The starting design was a nanobody of 115 residues, set against a helical surface of a bacterial chemotaxis protein. All structures and changes in binding described here were predicted by computer, and none was measured.

Target sequence: MVTVDTAWTQQALDSLRVVRRKLYAIPESELGAMSLDDQVKYGDSLHQTGLAILKLEAAKLKGVNDQFKEKEEGLKDAAVRLESDASALADAVKIIRVISDGIKLVTNIVTLLR

Starting nanobody: EVQLVESGGGLVQAGESLRLSCAASGSIAGANVVGWYRQPPGKQREGVAAILAGNIKLYAESVKGRFAISKANAKNTVYLQMNSLRPEDTAVYYCKVRLIVDEYWGQGTQVTVSS

Predicted starting complex, target first:
């Protein structure tokens, strides 16, 4: 039986929602001026962040498997660190690149959820 | 592991067209990003065109209106239609596929556009 104590999952959710808000706050005019590579990073990061949020919301309702539970603190640490790193920056390109790099660890753990 | 093989490159005259193909050894239907990049002589690799999740197509400013990216999921193939080619389009062209976290690159195909 998997316990439903999801305090670390809730912290990860809170941090990822901040990260998503940081991405949404970037004006379309700034996005359009970026290189293709940075525009791709933006779109991919927004997609990965949104998917992670949806999967974690579902996990709070349905419970989590043992594999995910073992990595739940690591997920929280990765998400909180990502929020902190992205929030320390004002430059849109730097924000996108930091999120693009950091979201990979979050995504790796979230893929344990079906 | 996904292997990517580009084809369709060659030597063409300015103003002509080429179609590049990138055959994948596995499914690309669920890929988060499929795209084409190029490395001009003596320069860093740069993005040319990409298809993101949701079929969002993006193009580098230098190729908008001349190049068109597409994919055929049933054939596990990504295409780049290159029209109105210019000498500055000369480069080695690479395809890239990013599934969820894993990223795969082809070996590249040379495109040379003479004046």
């Amino acid at each position: 039986m998997v316990t439903v104590d999801t305090a670390w999952t809730q912290q990860a959710l809170d941090s990822l929602r901040v990260v998503r808000r940081k991405l949404y706050a970037i004006p379309e005019s700034e996005l359009g001026a970026m290189s293709l590579d940075d525009q791709v990073k933006y779109g991919d990061s927004l997609h990965q962040t949104g998917l992670a949020i949806l999967k974690l919301e579902a996990a709070k309702l349905k419970g989590v498997n043992d594999q995910f539970k073992e990595k739940e603190e690591g997920l929280k640490d990765a998400a909180v660190r990502l929020e902190s790193d992205a929030s320390a920056l004002a430059d849109a390109v730097k924000i996108i690149r930091v999120i693009s790099d950091g979201i990979k660890l979050v995504t790796n753990i979230v893929t344990l959820l079906r | 592991e996904v292997q990517l093989v580009e084809s369709g490159g060659g030597l063409v005259q300015a103003g002509e067209s080429l179609r590049l193909s990138c055959a994948a050894s596995g499914s690309i239907a669920g890929a988060n990003v499929v795209g084409w990049y190029r490395q001009p002589p003596g320069k860093q690799r740069e993005g040319v065109a990409a298809i993101l999740a949701g079929n969002i197509k993006l193009y580098a400013e230098s190729v908008k209106g001349r190049f068109a990216i597409s994919k055929a999921n049933a054939k596990n193939t990504v295409y780049l239609q290159m029209n109105s080619l210019r000498p500055e389009d000369t480069a080695v062209y690479y395809c890239k596929v990013r599934l969820i976290v894993d990223e795969y690159w082809g070996q590249g195909t040379q495109v040379t556009v003479s004046s």

Numbering runs sequentially along each chain rather than following an antibody scheme. The binder's Val33, in CDR1, rested on target Val40 and Asp44. In CDR2, Leu52 lay against target Val40 and Gly43, Ala53 against His47, and Leu58 against Leu36, Gln39 and Val40. In CDR3, Arg98 formed a salt bridge with target Asp44, Ile100 met Thr111, and Val101 met Lys104, Thr107 and Asn108. This design was the first lead. Every replacement below was in the binder.

## Candidate 1

Leucine 58 to tyrosine was paired with valine 101 to serine. The leucine had covered target Leu36, Gln39 and Val40, and the valine Lys104, Thr107 and Asn108. The pair weakened predicted binding. Tyr58 lost target Val40 and the small Ser101 only grazed Thr107 and Asn108. That lost packing probably outweighed a new contact between binder Asn32 and target His47.

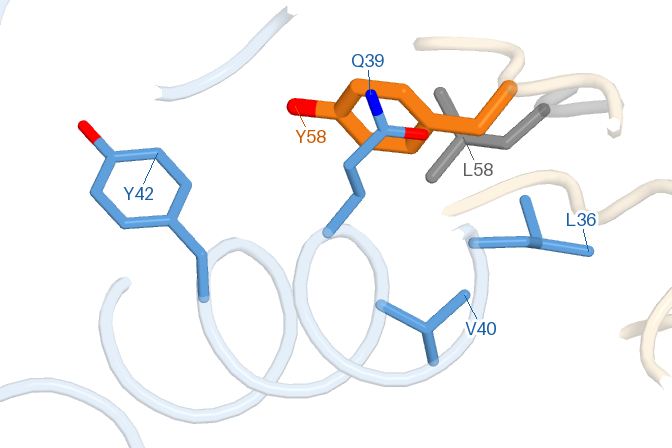
Leucine 58 to tyrosine beside target Leu36, Gln39, Val40 and Tyr42, with the old side chain gray, the new one orange and target residues blue. In every panel, a dashed line is a polar contact in that particular model; some don't hold up in repeat predictions, and the text doesn't count them.

## Candidate 2

This candidate changed alanine 50 to tyrosine, arginine 98 to asparagine and isoleucine 100 to histidine. The old residues had, respectively, grazed target Leu36 and Val40, paired with Asp44, and rested on Thr111. The binder was predicted to engage far less tightly than the current lead. No reliable pose emerged, although neutral asparagine could not have kept the salt bridge.

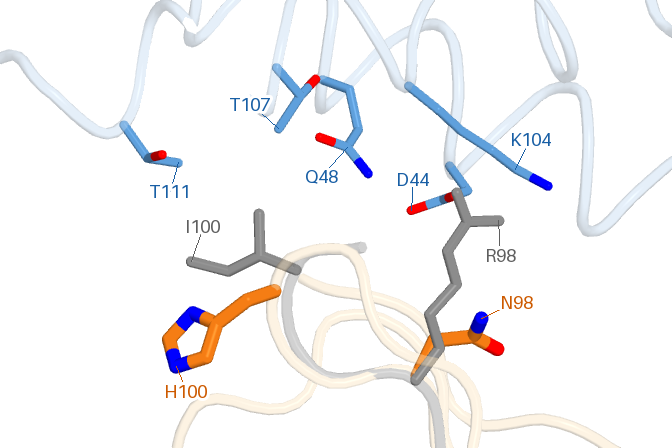
Arginine 98 to asparagine and isoleucine 100 to histidine, overlaid on the earlier pose near target Asp44, Lys104 and Thr111.

## Candidate 3

Tyrosine 59 to tryptophan altered a residue that brushed target Leu36, and valine 101 to leucine one that lay on Lys104, Thr107 and Asn108. With both made, the modelled grip was looser than the current lead's. Both larger side chains kept the same partners, so the contacts did not explain the loss.

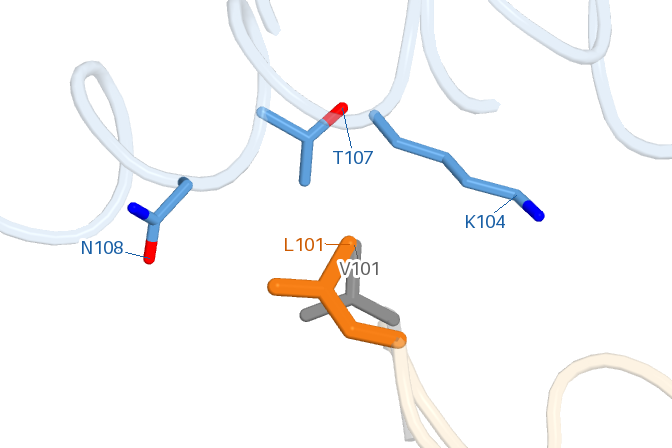
Valine 101 to leucine beside target Lys104, Thr107 and Asn108.

## Candidate 4

Alanine 53 to lysine came with arginine 98 to lysine. The alanine had touched target His47, and the arginine had bridged to Asp44 while sitting near the positive Lys104. These replacements greatly strengthened predicted binding, and the candidate became the current lead.

Lys53 stayed on target His47, and Lys98 kept the salt bridge without the close approach to Lys104. Binder Tyr37, in the framework, also gained a hydrogen bond to target Asp37. Reduced charge repulsion may have helped, but neither replacement was tested alone.

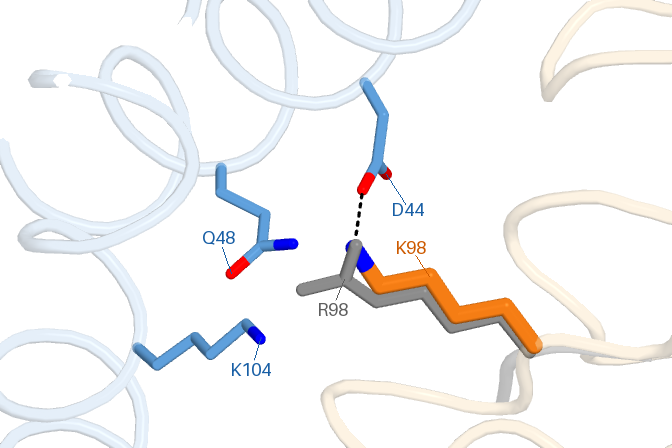
Arginine 98 to lysine beside target Asp44, Gln48 and Lys104.

## Candidate 5

Leucine 58 to aspartate and tyrosine 59 to asparagine changed the two neighbors at target Leu36, where the leucine also covered Gln39 and Val40. This binder was computed to engage far less tightly than the current lead. Its placement was uncertain, but burying a charge against a largely hydrophobic patch would plausibly be costly.

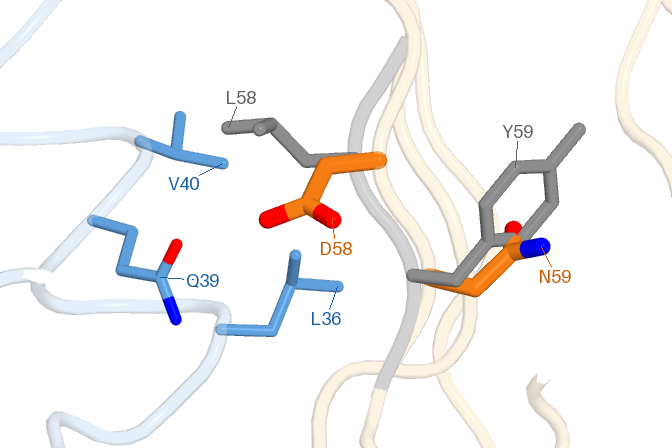
Leucine 58 to aspartate and tyrosine 59 to asparagine, overlaid on the earlier pose near target Leu36, Gln39 and Val40.

## Candidate 6

Valine 33 to serine was combined with leucine 58 to isoleucine. The valine had rested on target Val40 and Asp44, and the leucine on Leu36, Gln39 and Val40. The predicted grip became much looser than the current lead's. Ser33 hydrogen-bonded to target Asp44, while Ile58 retained only Leu36. Both had let go of Val40, and the new bond apparently did not compensate.

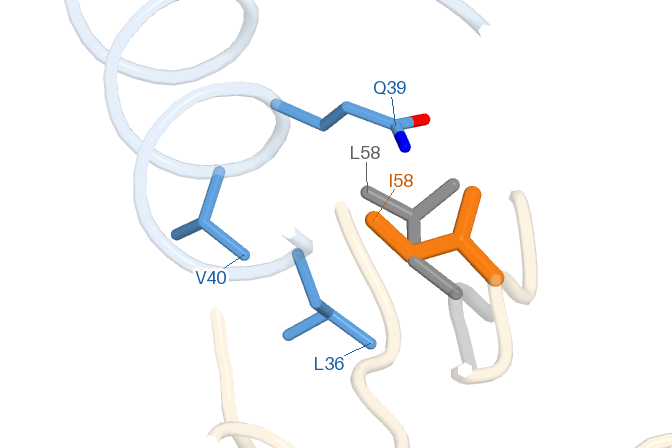
Leucine 58 to isoleucine beside target Leu36, Gln39 and Val40.

## Candidate 7

The replacements were tyrosine 59 to isoleucine, isoleucine 100 to leucine and valine 101 to threonine. In the current lead, Tyr59 brushed target Leu36, Ile100 grazed Gln48 and Thr107, and Val101 lay on Lys104 and Thr107. Together they strengthened predicted binding, and all were carried forward.

Ile59 still only brushed target Leu36. Leu100 settled on target Thr107 and Thr111, its backbone hydrogen-bonding to Gln48, and binder Lys98 added packing against target Asp44. Threonine, shaped like valine but bearing a hydroxyl, kept the packing at 101 and added a hydrogen bond to target Asn108. The closer CDR3 fit was the likely benefit.

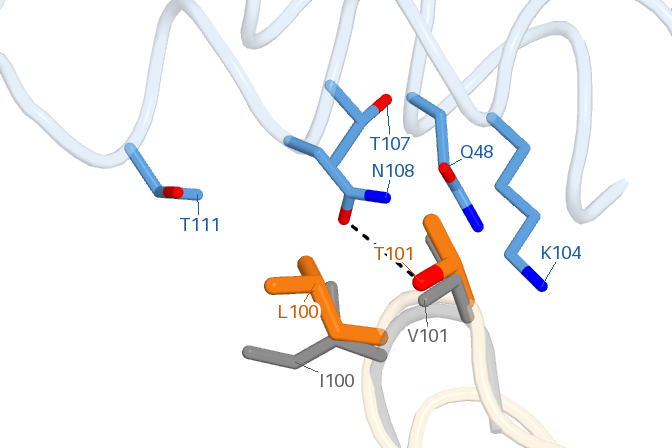
Isoleucine 100 to leucine and valine 101 to threonine among target Gln48, Lys104, Thr107, Asn108 and Thr111.

## Candidate 8

Leucine 52 to asparagine and leucine 58 to isoleucine changed two residues flanking target Val40, the first of which also touched Gly43. The binder was expected to engage far less tightly than the current lead. Ile58 kept the leucine's partners this time, while Asn52 traded packing for a hydrogen bond to the backbone of target Val40. Lost hydrophobic cover was a plausible cause.

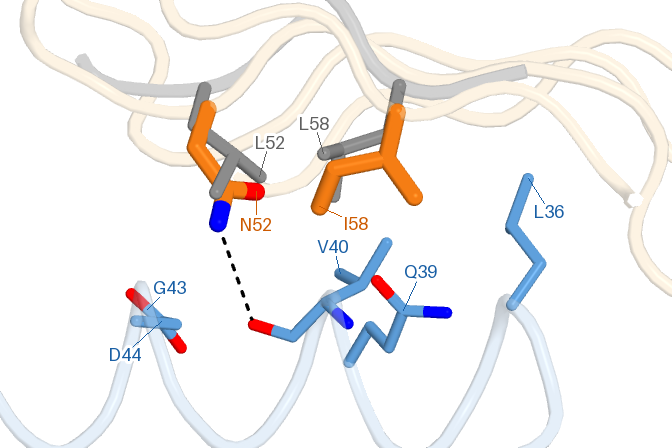
Leucine 52 to asparagine and leucine 58 to isoleucine around target Leu36, Val40 and Gly43.

## Candidate 9

This candidate changed asparagine 32 to glutamine, isoleucine 59 to leucine and threonine 101 to valine. Asn32 and Thr101 had hydrogen-bonded to target Asp44 and Asn108 respectively, while Ile59 skimmed Leu36. The modelled grip was far looser than the current lead's. The longer Gln32 bonded to target His47 instead, Val101 packed without a hydrogen bond, and Leu59 remained peripheral. Losing the two original bonds probably mattered.

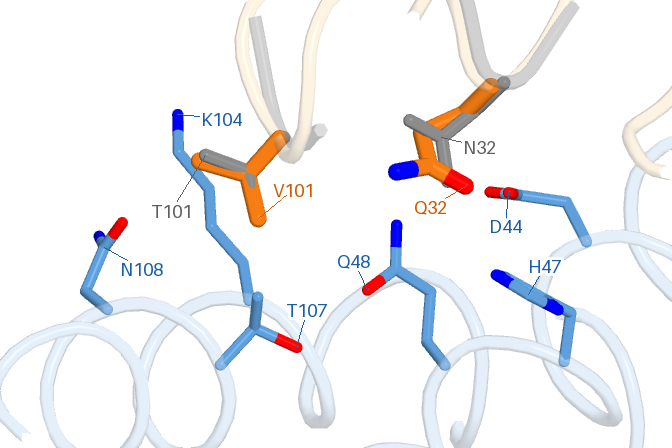
Asparagine 32 to glutamine and threonine 101 to valine near target Asp44, His47 and Asn108.

## Candidate 10

Isoleucine 59 to leucine, at the edge of target Leu36, accompanied threonine 101 to proline, where the threonine met Lys104, Thr107 and Asn108. The pair sharply weakened predicted binding. Pro101 merely grazed target Asn108. Binder Leu100 came to lie against target Gln48 but lost its backbone bond there and its Thr111 contact, and binder Asn32 lost its bond to target Asp44. Proline's rigid backbone may have reshaped the loop.

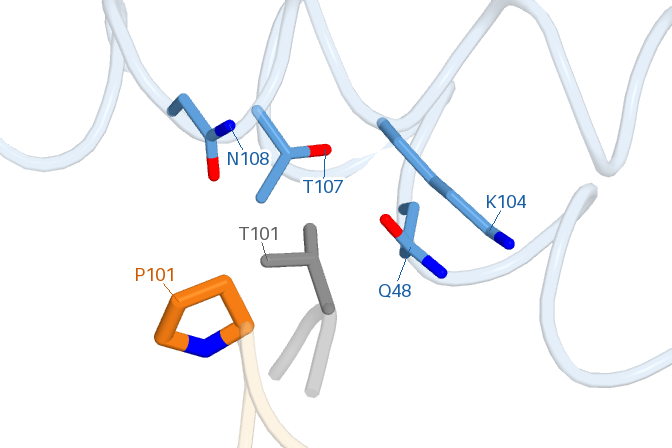
Threonine 101 to proline near target Gln48, Lys104, Thr107 and Asn108.

## Candidate 11

Leucine 100 to asparagine and threonine 101 to methionine replaced the pair that hydrogen-bonded to target Gln48 and Asn108 and covered Lys104, Thr107 and Thr111. This binder was predicted to engage much less tightly than the current lead. Asn100 hardly reached target Gln48, and Met101 packed on Lys104 and Thr107 without bonding to Asn108. Lost packing and hydrogen bonds likely both contributed.

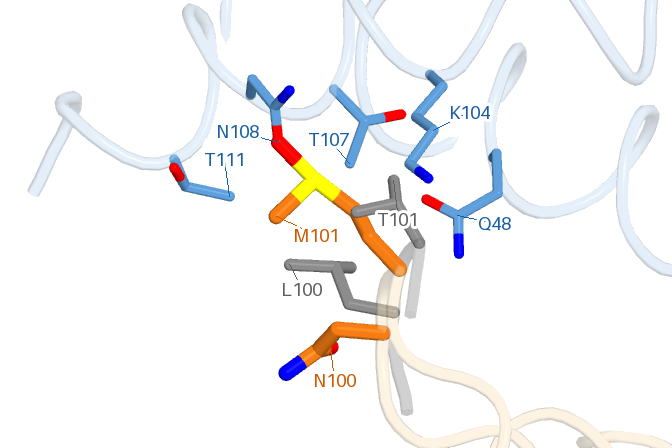
Leucine 100 to asparagine and threonine 101 to methionine near target Gln48, Thr107, Asn108 and Thr111.

## Candidate 12

The replacements were valine 33 to asparagine, leucine 100 to isoleucine and aspartate 102 to tyrosine. Val33 had rested on target Val40 and Asp44, and Leu100 on Thr107 and Thr111, while Asp102 had no stable partner. The computed grip was far looser than the current lead's.

Asn33 kept only target Val40, Ile100 kept only the backbone bond to Gln48, and Tyr102 skimmed Lys104 and Asn108. Binder Leu52 also left target Gly43, suggesting a poorer fit across several loops.

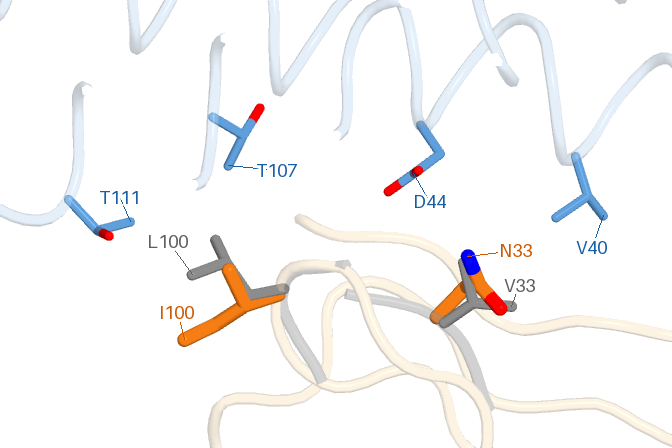
Valine 33 to asparagine and leucine 100 to isoleucine near target Val40, Asp44, Thr107 and Thr111.

## Candidate 13

Asparagine 32 to aspartate changed a hydrogen-bond partner of target Asp44, and lysine 53 to histidine a residue lying on His47. Together they greatly weakened predicted binding. His53 stayed on target His47. Asp32 bonded to target Gln48 but placed a negative charge near Asp44, a likely source of repulsion. Binder Leu100 lost its bond to target Gln48, although Thr101 gained packing on Asn108.

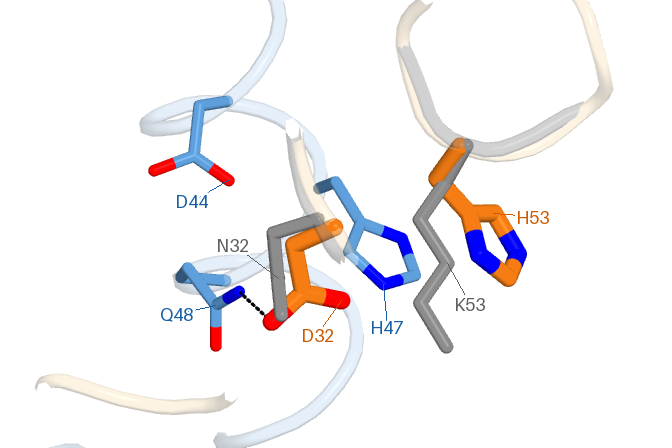
Asparagine 32 to aspartate and lysine 53 to histidine beside target Asp44, His47 and Gln48.

## Candidate 14

Isoleucine 56 to valine came with lysine 96 to tyrosine. The isoleucine had no consistent target contact, and the lysine only brushed target Asp37. The binder was predicted to engage more tightly than the current lead and took its place. Neither new residue touched the target consistently, so the contacts left this gain unexplained.

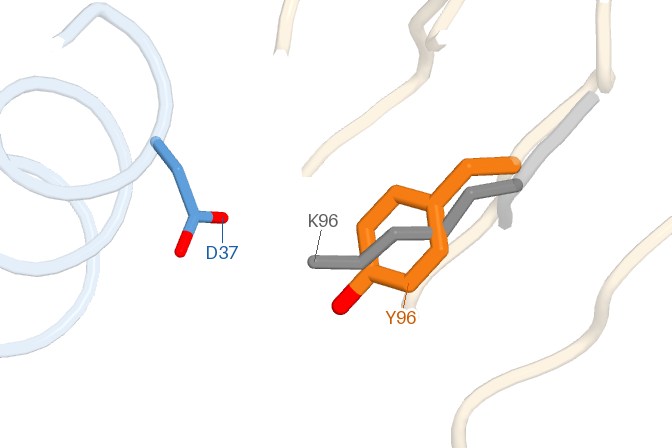
Lysine 96 to tyrosine near target Asp37.

## Candidate 15

This candidate changed leucine 52 to tyrosine, lysine 53 to glutamine and isoleucine 59 to threonine. The old residues had, in order, covered target Val40 and Gly43, lain on His47, and brushed Leu36. The expected grip was much looser than the current lead's. No dependable pose was found, so crowding by the tyrosine ring was only a guess.

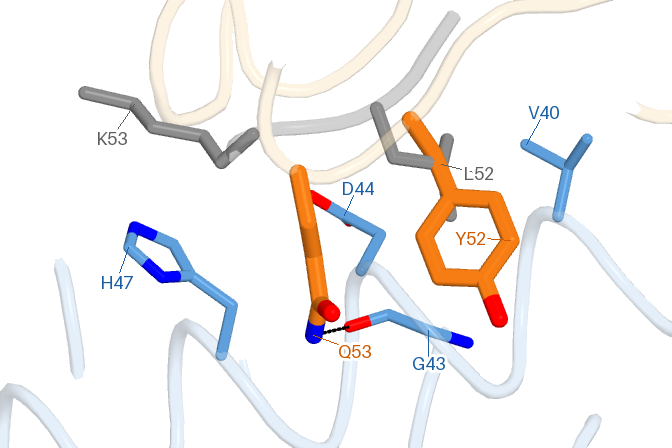
Leucine 52 to tyrosine and lysine 53 to glutamine, overlaid on the earlier pose near target Val40, Gly43 and His47.

## Candidate 16

Alanine 50 to tyrosine and leucine 58 to tyrosine were joined by leucine 100 to asparagine. Ala50 had grazed target Leu36 and Val40, Leu58 had packed there and on Gln39, and Leu100 had met Gln48, Thr107 and Thr111. The combination severely weakened predicted binding. The pose was unreliable, but two added rings may have overfilled one patch while asparagine weakened another.

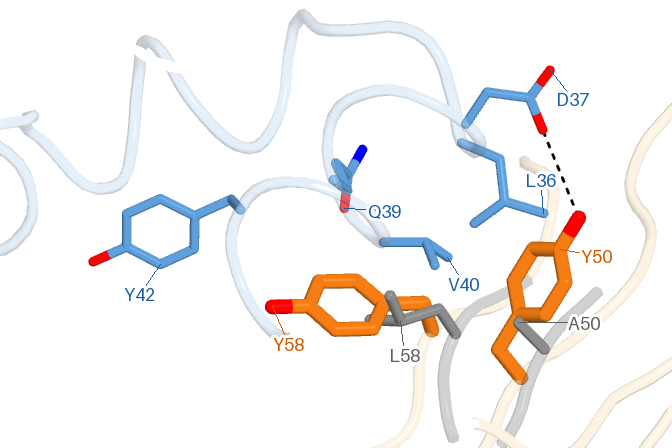
Alanine 50 to tyrosine and leucine 58 to tyrosine, overlaid on the earlier pose near target Leu36, Gln39 and Val40.

## The overall best design

Candidate 14 was the best, with a confidently modelled interface and far stronger predicted binding than the start. It carried the new residues Lys53, Val56, Ile59, Tyr96, Lys98, Leu100 and Thr101.

Final nanobody: EVQLVESGGGLVQAGESLRLSCAASGSIAGANVVGWYRQPPGKQREGVAAILKGNVKLIAESVKGRFAISKANAKNTVYLQMNSLRPEDTAVYYCYVKLLTDEYWGQGTQVTVSS

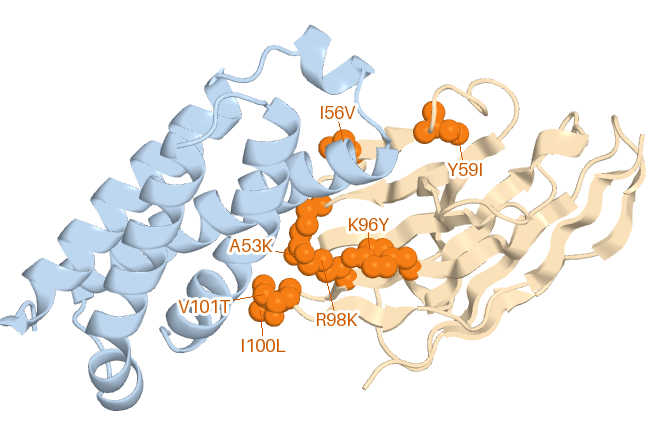
The whole final complex, with the target pale blue, the binder pale orange and side chains that differ from the start as orange spheres.

Every candidate combined replacements, so single-position preferences remained inferences. The predictions favored moderately sized hydrophobic side chains over target Leu36, Val40 and Gly43, supplied by binder Val33, Leu52 and Leu58, with small alanines at 50 and 60. Around target Asp44, they favored a positive lysine at binder position 98 and a neutral hydrogen-bonding asparagine at 32. Binder Lys53 on target His47 and binder Tyr37 on target Asp37 extended the interface. In CDR3, the preferred pair was Leu100, covering target Thr107 and Thr111, and Thr101, which combined packing with a hydrogen bond to Asn108.

The predictions argued against polar or bulky aromatic replacements around target Val40, against a negative charge or the loss of the positive one beside Asp44, and against proline or longer side chains at binder position 101. Candidates that traded packing for a new hydrogen bond fared poorly, whereas the favored CDR3 provided both.